The target is a BrnT family toxin from Chloroflexota: MFVPLLFRTEQPCILIDEECVGDELREQVIGMTEDWRVLRVIYTFREEVIRIISARTATPAERRAYEEA

The starting antibody Fv, numbered sequentially along each chain: VH: QVQLVQSGAEVKKPGSSVKVSCKASGGSLRFHRISWVRQAPGQGLEWMGGIRPSSGTANYAQKFQGRVTITADESTSTAYMELSSLRSEDTAVYYCARGMNKGYGIPLFYSGTLDIWGQGTTVTVSS VL: QSALTQPASVSASPGQSITISCTGTSSDVGYFYAVSWYQQHPGKAPKLLIFDASRRASGVSHRFSGSKSGNTASLTISGLQAEDEADYYCSSFDSRRRVVFGTGTKVTVL

Folding the sequences together gives this model.
Amino acid sequence: MFVPLLFRTEQPCILIDEECVGDELREQVIGMTEDWRVLRVIYTFREEVIRIISARTATPAERRAYEEA
Amino acid sequence: QVQLVQSGAEVKKPGSSVKVSCKASGGSLRFHRISWVRQAPGQGLEWMGGIRPSSGTANYAQKFQGRVTITADESTSTAYMELSSLRSEDTAVYYCARGMNKGYGIPLFYSGTLDIWGQGTTVTVSS
Amino acid sequence: QSALTQPASVSASPGQSITISCTGTSSDVGYFYAVSWYQQHPGKAPKLLIFDASRRASGVSHRFSGSKSGNTASLTISGLQAEDEADYYCSSFDSRRRVVFGTGTKVTVL
């Protein structure tokens, strides 16, 4: 399960979008890594497994929204 | 403090349409899902559909597919629900509600948890 | 999409505890699904009480607690008070991004 292992447990994860592609649920989150970077991560959830599809640095606007949340 | 303020009560004839607005004040709808929920007199809560204002992506309950249109304008922090082909059974209080977007760990399915509700809009459909 | 099953009504005297059940399928009330509970007084909008099955929303009395086991979520109100007389709904968010509400439970304080 990559999302919890990627992000600091004492900081929130912010869910910003979700969609179904066929039977596959995809969620987009913004979270803080162990080395204090703010990432936007897309992951899928299927059969009780989370798989990272992509990860990128949050934009300045996304980081600001994360920090204000 | 964030509040959701809805448009006023409406009285409609069968066959017409209604469009209810829901404006966030004291905060942003950014990264929040907005759901529409109705409640007929003496009945339970019934989800109609929801939207992510930032993407404009909406989805609907099967029962309302084809009759409901949910839209949003992120720049004004306002969501809209339009229900067409009104019938007397559509007489209800219509609520907008904001989905949670924050969790610790895996925030799976949090956006369907409705943490802030509008005051409700009474729509009466009568001939 | 079907509603989550709740008892239609529950009553008890002030000071007693009550538990309201909420039962669905594994796709509604499974291990990973967030279950929420709402309180609704007559003429008012619903108010979030419990999220993620067991976490209290801000400002909610510690007399309210939630749990989940298998396909059943439970809301417990301890030390029942007159203001707890209301309708209570459970809810989940399914894998198709659809919110499912329970059938609702009227709590009466005797």

Every structure and outcome described here is a computed prediction, not a measurement.

## Round 1: heavy N101Y, light F32W

Is this variant predicted to bind worse than the starting design? No, about equally. In CDR-H3, heavy Y101 keeps the asparagine's backbone hydrogen bond to target L15 and adds contact with I14 and A69. In CDR-L1, light W32 loses the phenylalanine's contacts with target M1, F45 and E48. Gain and loss may cancel, and the starting design remains the incumbent.

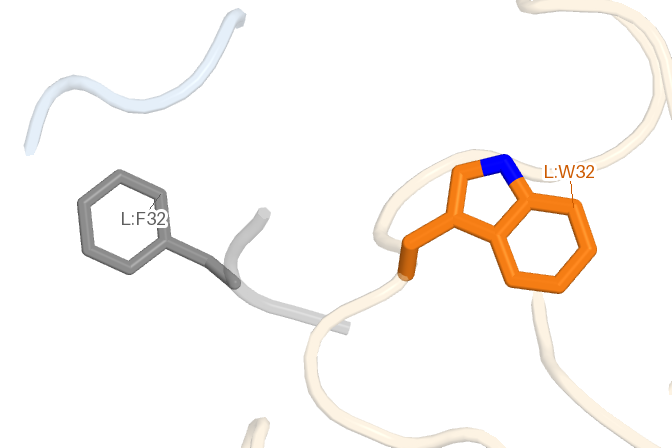
Light F32W, with the old binder overlaid on the new pose, the old side chain gray, the new one orange, and no target residues (blue elsewhere) close enough to draw. Here and below, any dashes link polar atoms that lie close in one sampled model; the description keeps to bonds found in a majority of the models.

## Round 2: heavy R33G, heavy G103R

Does the model class this pair as affinity-enhancing, affinity-reducing or neutral? Affinity-reducing. In the incumbent, heavy R33 of CDR-H1 forms a salt bridge with target E18, and heavy G103 pairs its backbone with target C13. The variant cannot be placed reliably, but glycine has no charge to offer E18, and arginine may crowd the backbone pairing.

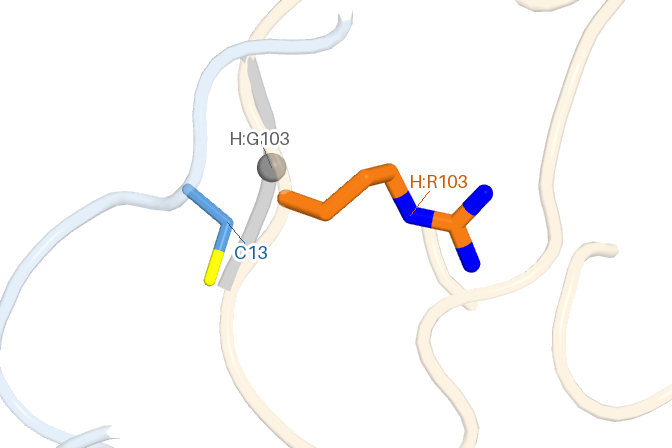
Heavy G103R beside target C13.

## Round 3: heavy L108E, heavy F109W

After these CDR-H3 substitutions, how well is the antibody expected to bind? Probably less well than before. Heavy L108 rests against target Y43 and F45, and heavy F109 against L25 and F45. Their replacements yield no dependable pose, though extra charge and bulk could both sit awkwardly on this greasy patch.

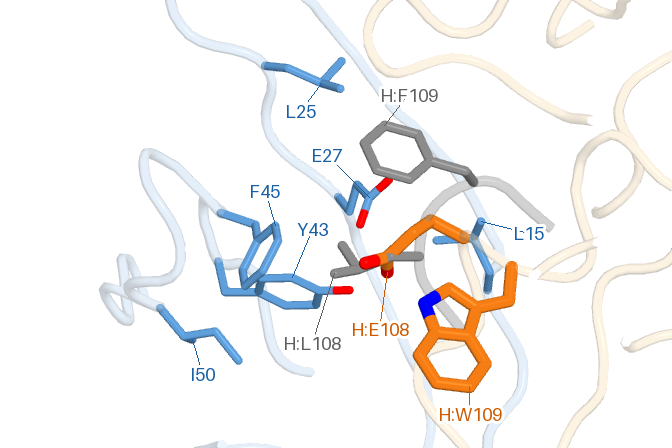
Heavy L108E and F109W near target L25, Y43 and F45.

## Round 4: heavy S55R, light R97K

Is predicted binding tightened or loosened? Tightened, by the look of it. Heavy S55 in CDR-H2 has no lasting contact, whereas arginine forms salt bridges with target D17 and E19 and a hydrogen bond to the E18 backbone. In CDR-L3, light R97 lies against target E18 and E19; lysine keeps E18, touches L25 and forms a salt bridge with E27.

Well-placed positive charges seem to suit these acidic strands, and both substitutions enter the incumbent.

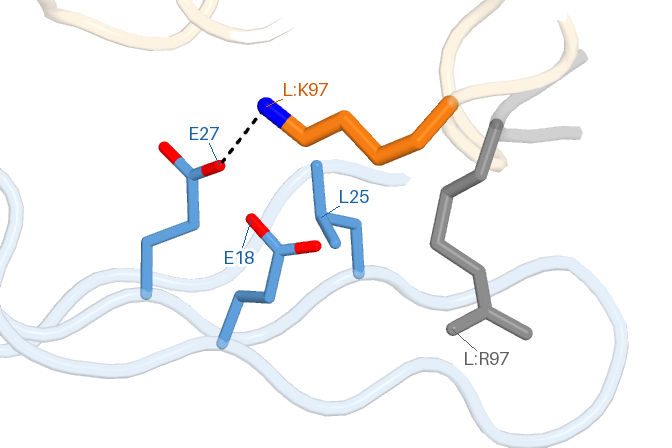
Light R97K with target E18, L25 and E27, the old binder overlaid on the new pose.

## Round 5: heavy K102S, heavy Y104D

Should we expect weaker binding from this variant? Yes, weaker. Heavy K102 touches target P12, I14 and A69 and hydrogen-bonds to the A69 backbone, but serine retains only I14. Heavy Y104 covers target E10, Q11 and P12, while aspartate holds none of them. The backbone bond from heavy G103 also disappears, suggesting that these longer side chains help anchor CDR-H3.

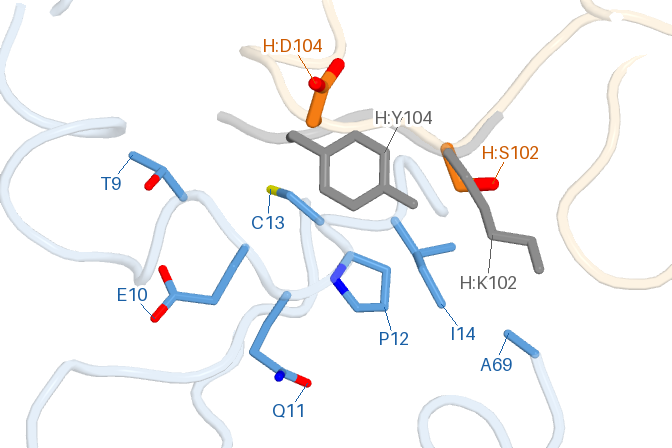
Heavy K102S and Y104D beside target residues T9 to I14 and A69.

## Round 6: heavy N101H, heavy Y104F

Would this pair raise, lower or preserve predicted affinity? Lower it sharply. Heavy N101 supplies the backbone bond to target L15, and heavy Y104 lies along the target's E10 to P12 loop. With no trustworthy pose for the variant, it is unclear whether the histidine, the missing tyrosine hydroxyl or both matter.

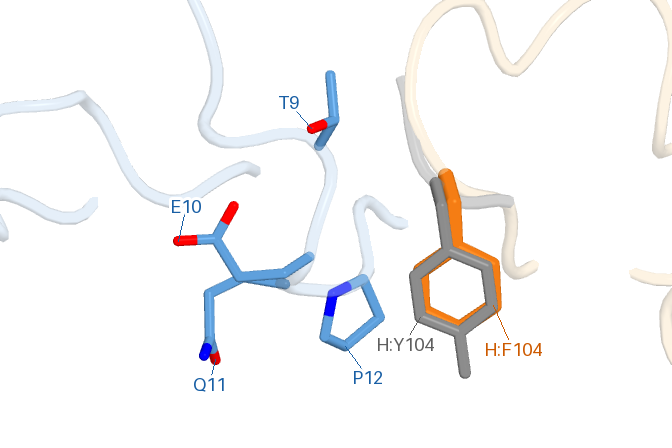
Heavy Y104F beside target T9, E10, Q11 and P12.

## Round 7: heavy L108D, heavy S111G

How well does this version bind in the model? Probably less well than the incumbent. Heavy position 108 trades leucine's packing on target F45 for a hydrogen bond from its backbone to Y43. Heavy S111 only grazes target L15 and E27, and glycine loses even that. The new bond apparently does not repay the lost packing.

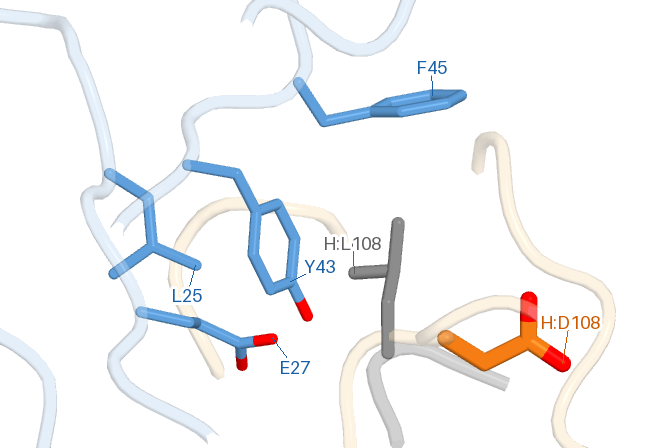
Heavy L108D near target L25, E27, Y43 and F45.

## Round 8: heavy L108D, light R96I

Do these substitutions tighten or loosen the modelled binding? They appear to loosen it. This time heavy D108 gives up target F45 and finds no replacement. Light R96 in CDR-L3 has a salt bridge with target D23 and a hydrogen bond to the G22 backbone. Isoleucine can make neither and keeps only a contact with C20. Both changes remove positive charge or add negative charge, plausibly a poor match for an acidic target.

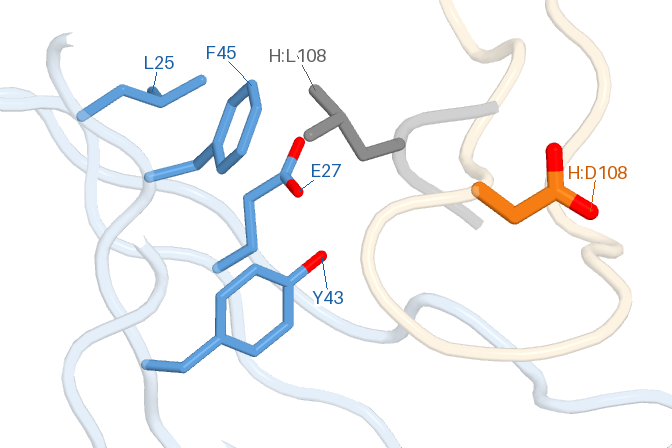
Heavy L108D with target Y43 and F45 and nearby L25 and E27.

## Round 9: heavy G103L, heavy I106V

Is this variant going to bind worse, according to the prediction? Yes, much worse. Heavy L103 preserves the backbone bond to target C13 and adds contact with L15. Heavy I106 leans on target V3 and Y43, but the shorter valine merely brushes V3. The pose moves, and heavy R55 and K102 lose hydrogen bonds to the target's backbone, so the cost may extend beyond the substituted sites.

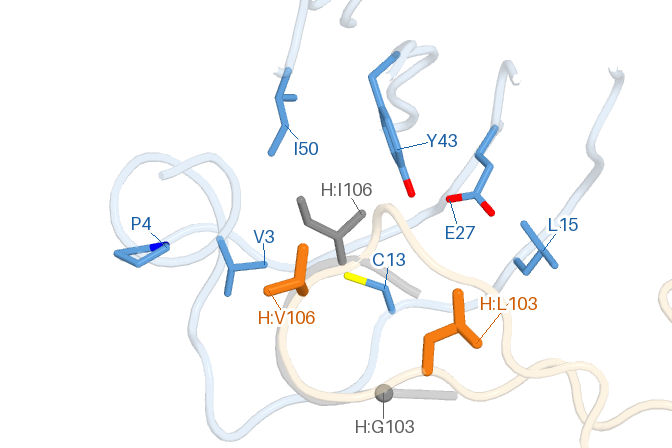
Heavy G103L and I106V near target V3, C13, L15 and Y43.

## Round 10: heavy F31W, light S95R

Is the computed effect affinity-enhancing, affinity-reducing or neutral? Affinity-enhancing. In CDR-H1, heavy F31 touches only target I16, while tryptophan spreads across I14, I16, I30 and A65, a nonpolar surface that should suit a larger ring. In CDR-L3, light R95 keeps serine's contact with target F45 and adds a salt bridge with E48. Either could drive the gain, and both are carried forward.

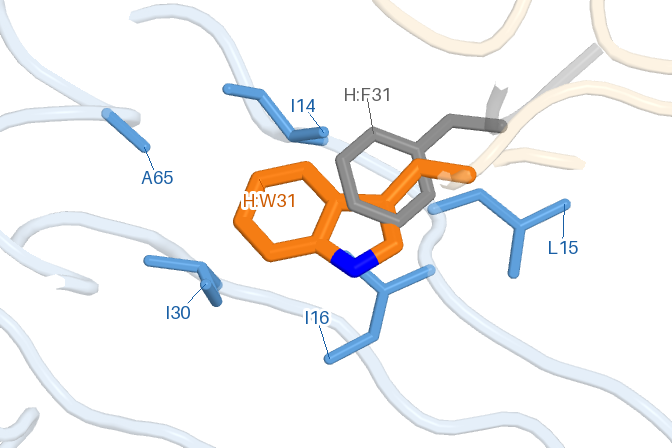
Heavy F31W among target I14, L15, I16, I30 and A65.

## Round 11: heavy G99V, light Y33K

With these in place, how well should the antibody bind? Probably better than before, by the prediction. Heavy position 99 makes no steady target contact as glycine or valine. Light Y33 in CDR-L1 skims target F45 and E48, and lysine holds neither.

Direct contacts do not explain the gain. Valine might stiffen the base of CDR-H3, or lysine might attract the acidic target from a distance. Both join the incumbent.

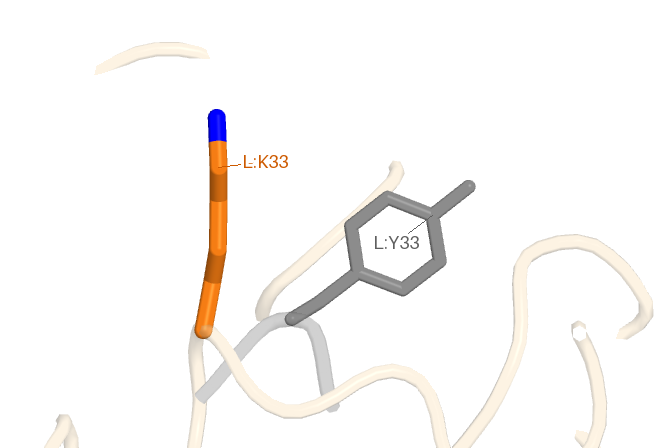
Light Y33K, with the old binder overlaid on the new pose and no target residue near enough to draw.

## Round 12: heavy R52P, light R96G

Does the predicted grip tighten or loosen? It loosens greatly. Heavy R52 in CDR-H2 lies against target I16 and D17, hydrogen-bonds to the I16 backbone and forms a salt bridge with E18. Proline only touches E18, and heavy R55 loses both its salt bridges too. Light R96 has just a faint contact left for glycine to remove, so disruption of CDR-H2 looks the likelier cause.

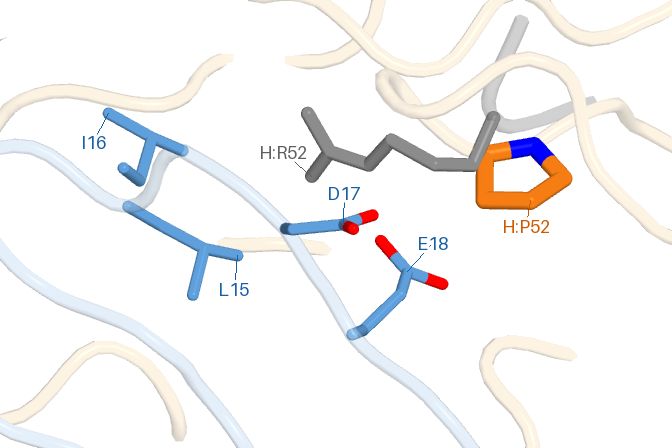
Heavy R52P beside target L15, I16, D17 and E18.

## Round 13: heavy N101S, heavy Y104S

Will the double serine variant bind worse in the model? Yes, worse. Heavy S101 keeps the backbone bond to target L15 but drops asparagine's contact with I14. Heavy S104 only skirts the target loop where tyrosine rests on Q11 and P12. Serine may be too small to cover these surfaces.

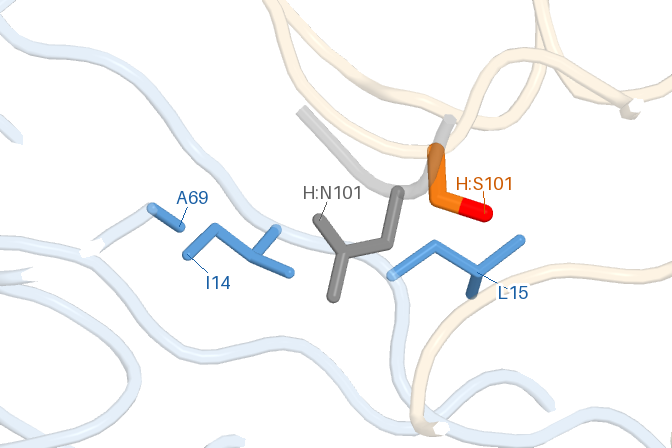
Heavy N101S near target I14, L15 and A69.

## Round 14: heavy G103S, heavy L108F

Is this pair predicted to enhance affinity, reduce it or leave it alone? Reduce it. Heavy S103 retains the backbone bond to target C13. Heavy L108 has no steady contact in the current incumbent, whereas phenylalanine reaches target I14, L15 and V29. These contacts do not explain the decline, although every replacement of G103 so far has accompanied one.

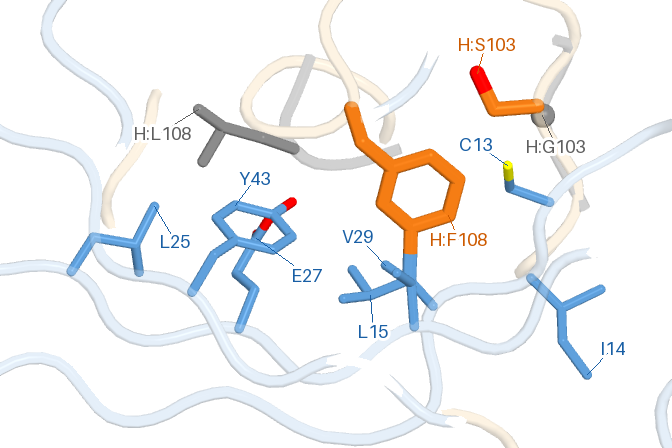
Heavy G103S and L108F near target C13, I14, L15 and V29.

## Round 15: heavy W31F, heavy G105N

How does expected binding look after these substitutions? Probably weaker than before. Heavy F31 keeps tryptophan's contacts with target I16, E62 and A65 but loses A61. Heavy position 105 stays out of contact as either residue. The pose shifts, which could reflect the smaller ring or a less flexible CDR-H3.

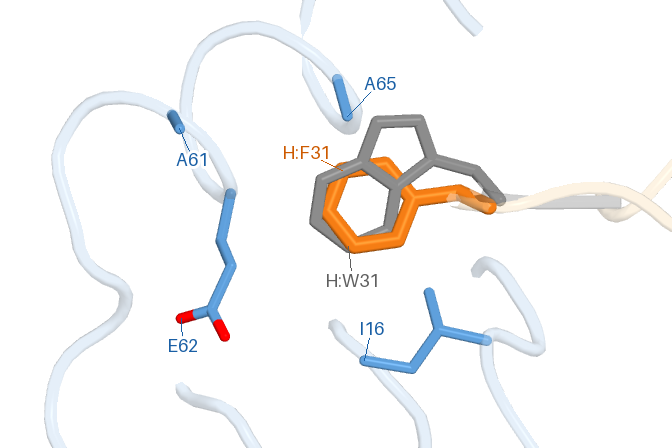
Heavy W31F beside target I16, A61, E62 and A65.

## Round 16: heavy R55S, light R96S

Is modelled binding tightened or loosened here? Loosened, it seems. Heavy S55 surrenders the salt bridges with target D17 and E19, leaving a glancing contact with D17. Light S96 loses arginine's marginal contact with target C20 and D23. The result fits the idea from round 4 that this acidic region favors positive charge.

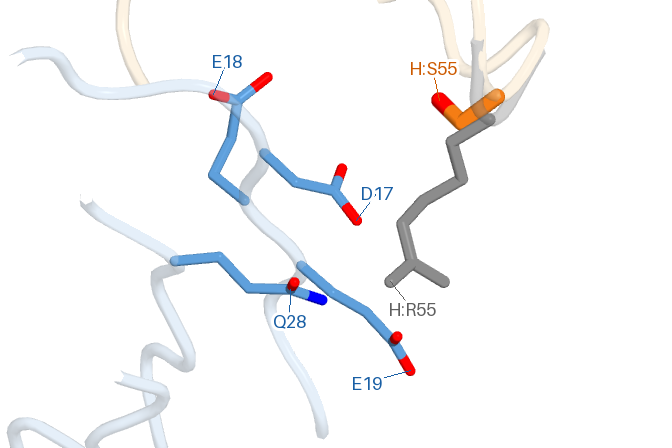
Heavy R55S near target D17, E18, E19 and Q28.

## Round 17: heavy R33H, heavy R55L

Is this variant predicted to bind worse? Yes, far worse. Heavy R33 and R55 together form salt bridges with target D17, E18 and E19. No reliable pose emerges for the variant, but mostly uncharged histidine and nonpolar leucine are unlikely to replace those pairings.

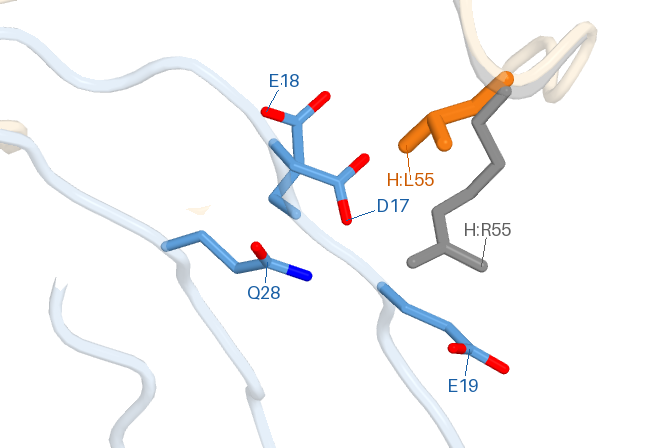
Heavy R55L near target D17, E18, E19 and Q28, the variant overlaid on the earlier design's pose.

## What this target wants

The best design is the incumbent from round 11: VH: QVQLVQSGAEVKKPGSSVKVSCKASGGSLRWHRISWVRQAPGQGLEWMGGIRPSRGTANYAQKFQGRVTITADESTSTAYMELSSLRSEDTAVYYCARVMNKGYGIPLFYSGTLDIWGQGTTVTVSS VL: QSALTQPASVSASPGQSITISCTGTSSDVGYFKAVSWYQQHPGKAPKLLIFDASRRASGVSHRFSGSKSGNTASLTISGLQAEDEADYYCSSFDRRKRVVFGTGTKVTVL

It carries heavy F31W, S55R and G99V with light Y33K, S95R and R97K. It is predicted to bind far better than the starting design, with moderate confidence in the modelled interface.

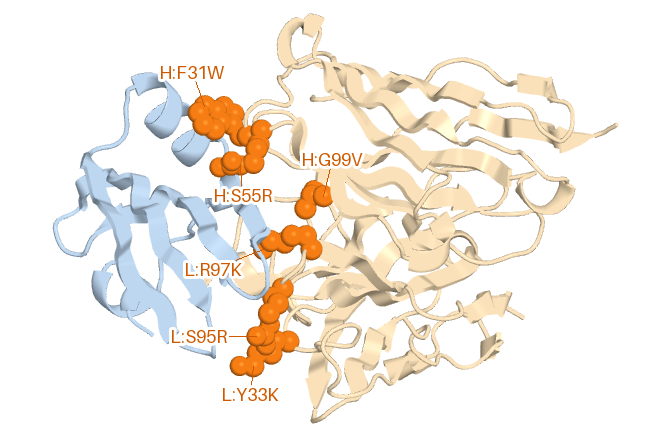
The final complex, with the target pale blue, the binder pale orange and side chains that differ from the start as orange spheres.

Because the substitutions come in pairs, individual contributions remain inferences. The predictions chiefly favor long, positive side chains facing the target's acids: arginines at heavy 33, 52 and 55 for D17 to E19, light R95 for E48, and light K97 for E27.

They also favor a broad ring at heavy 31, spanning target I16 and the helix around A65. In CDR-H3, heavy N101 and G103 pair backbones with target L15 and C13, supported by the long K102, aromatic Y104 and hydrophobic I106.

The predictions discourage removing the heavy-chain arginines, replacing G103 or Y104, shortening K102 or I106, and putting an acid at heavy 108. Extra packing alone does not ensure better predicted binding.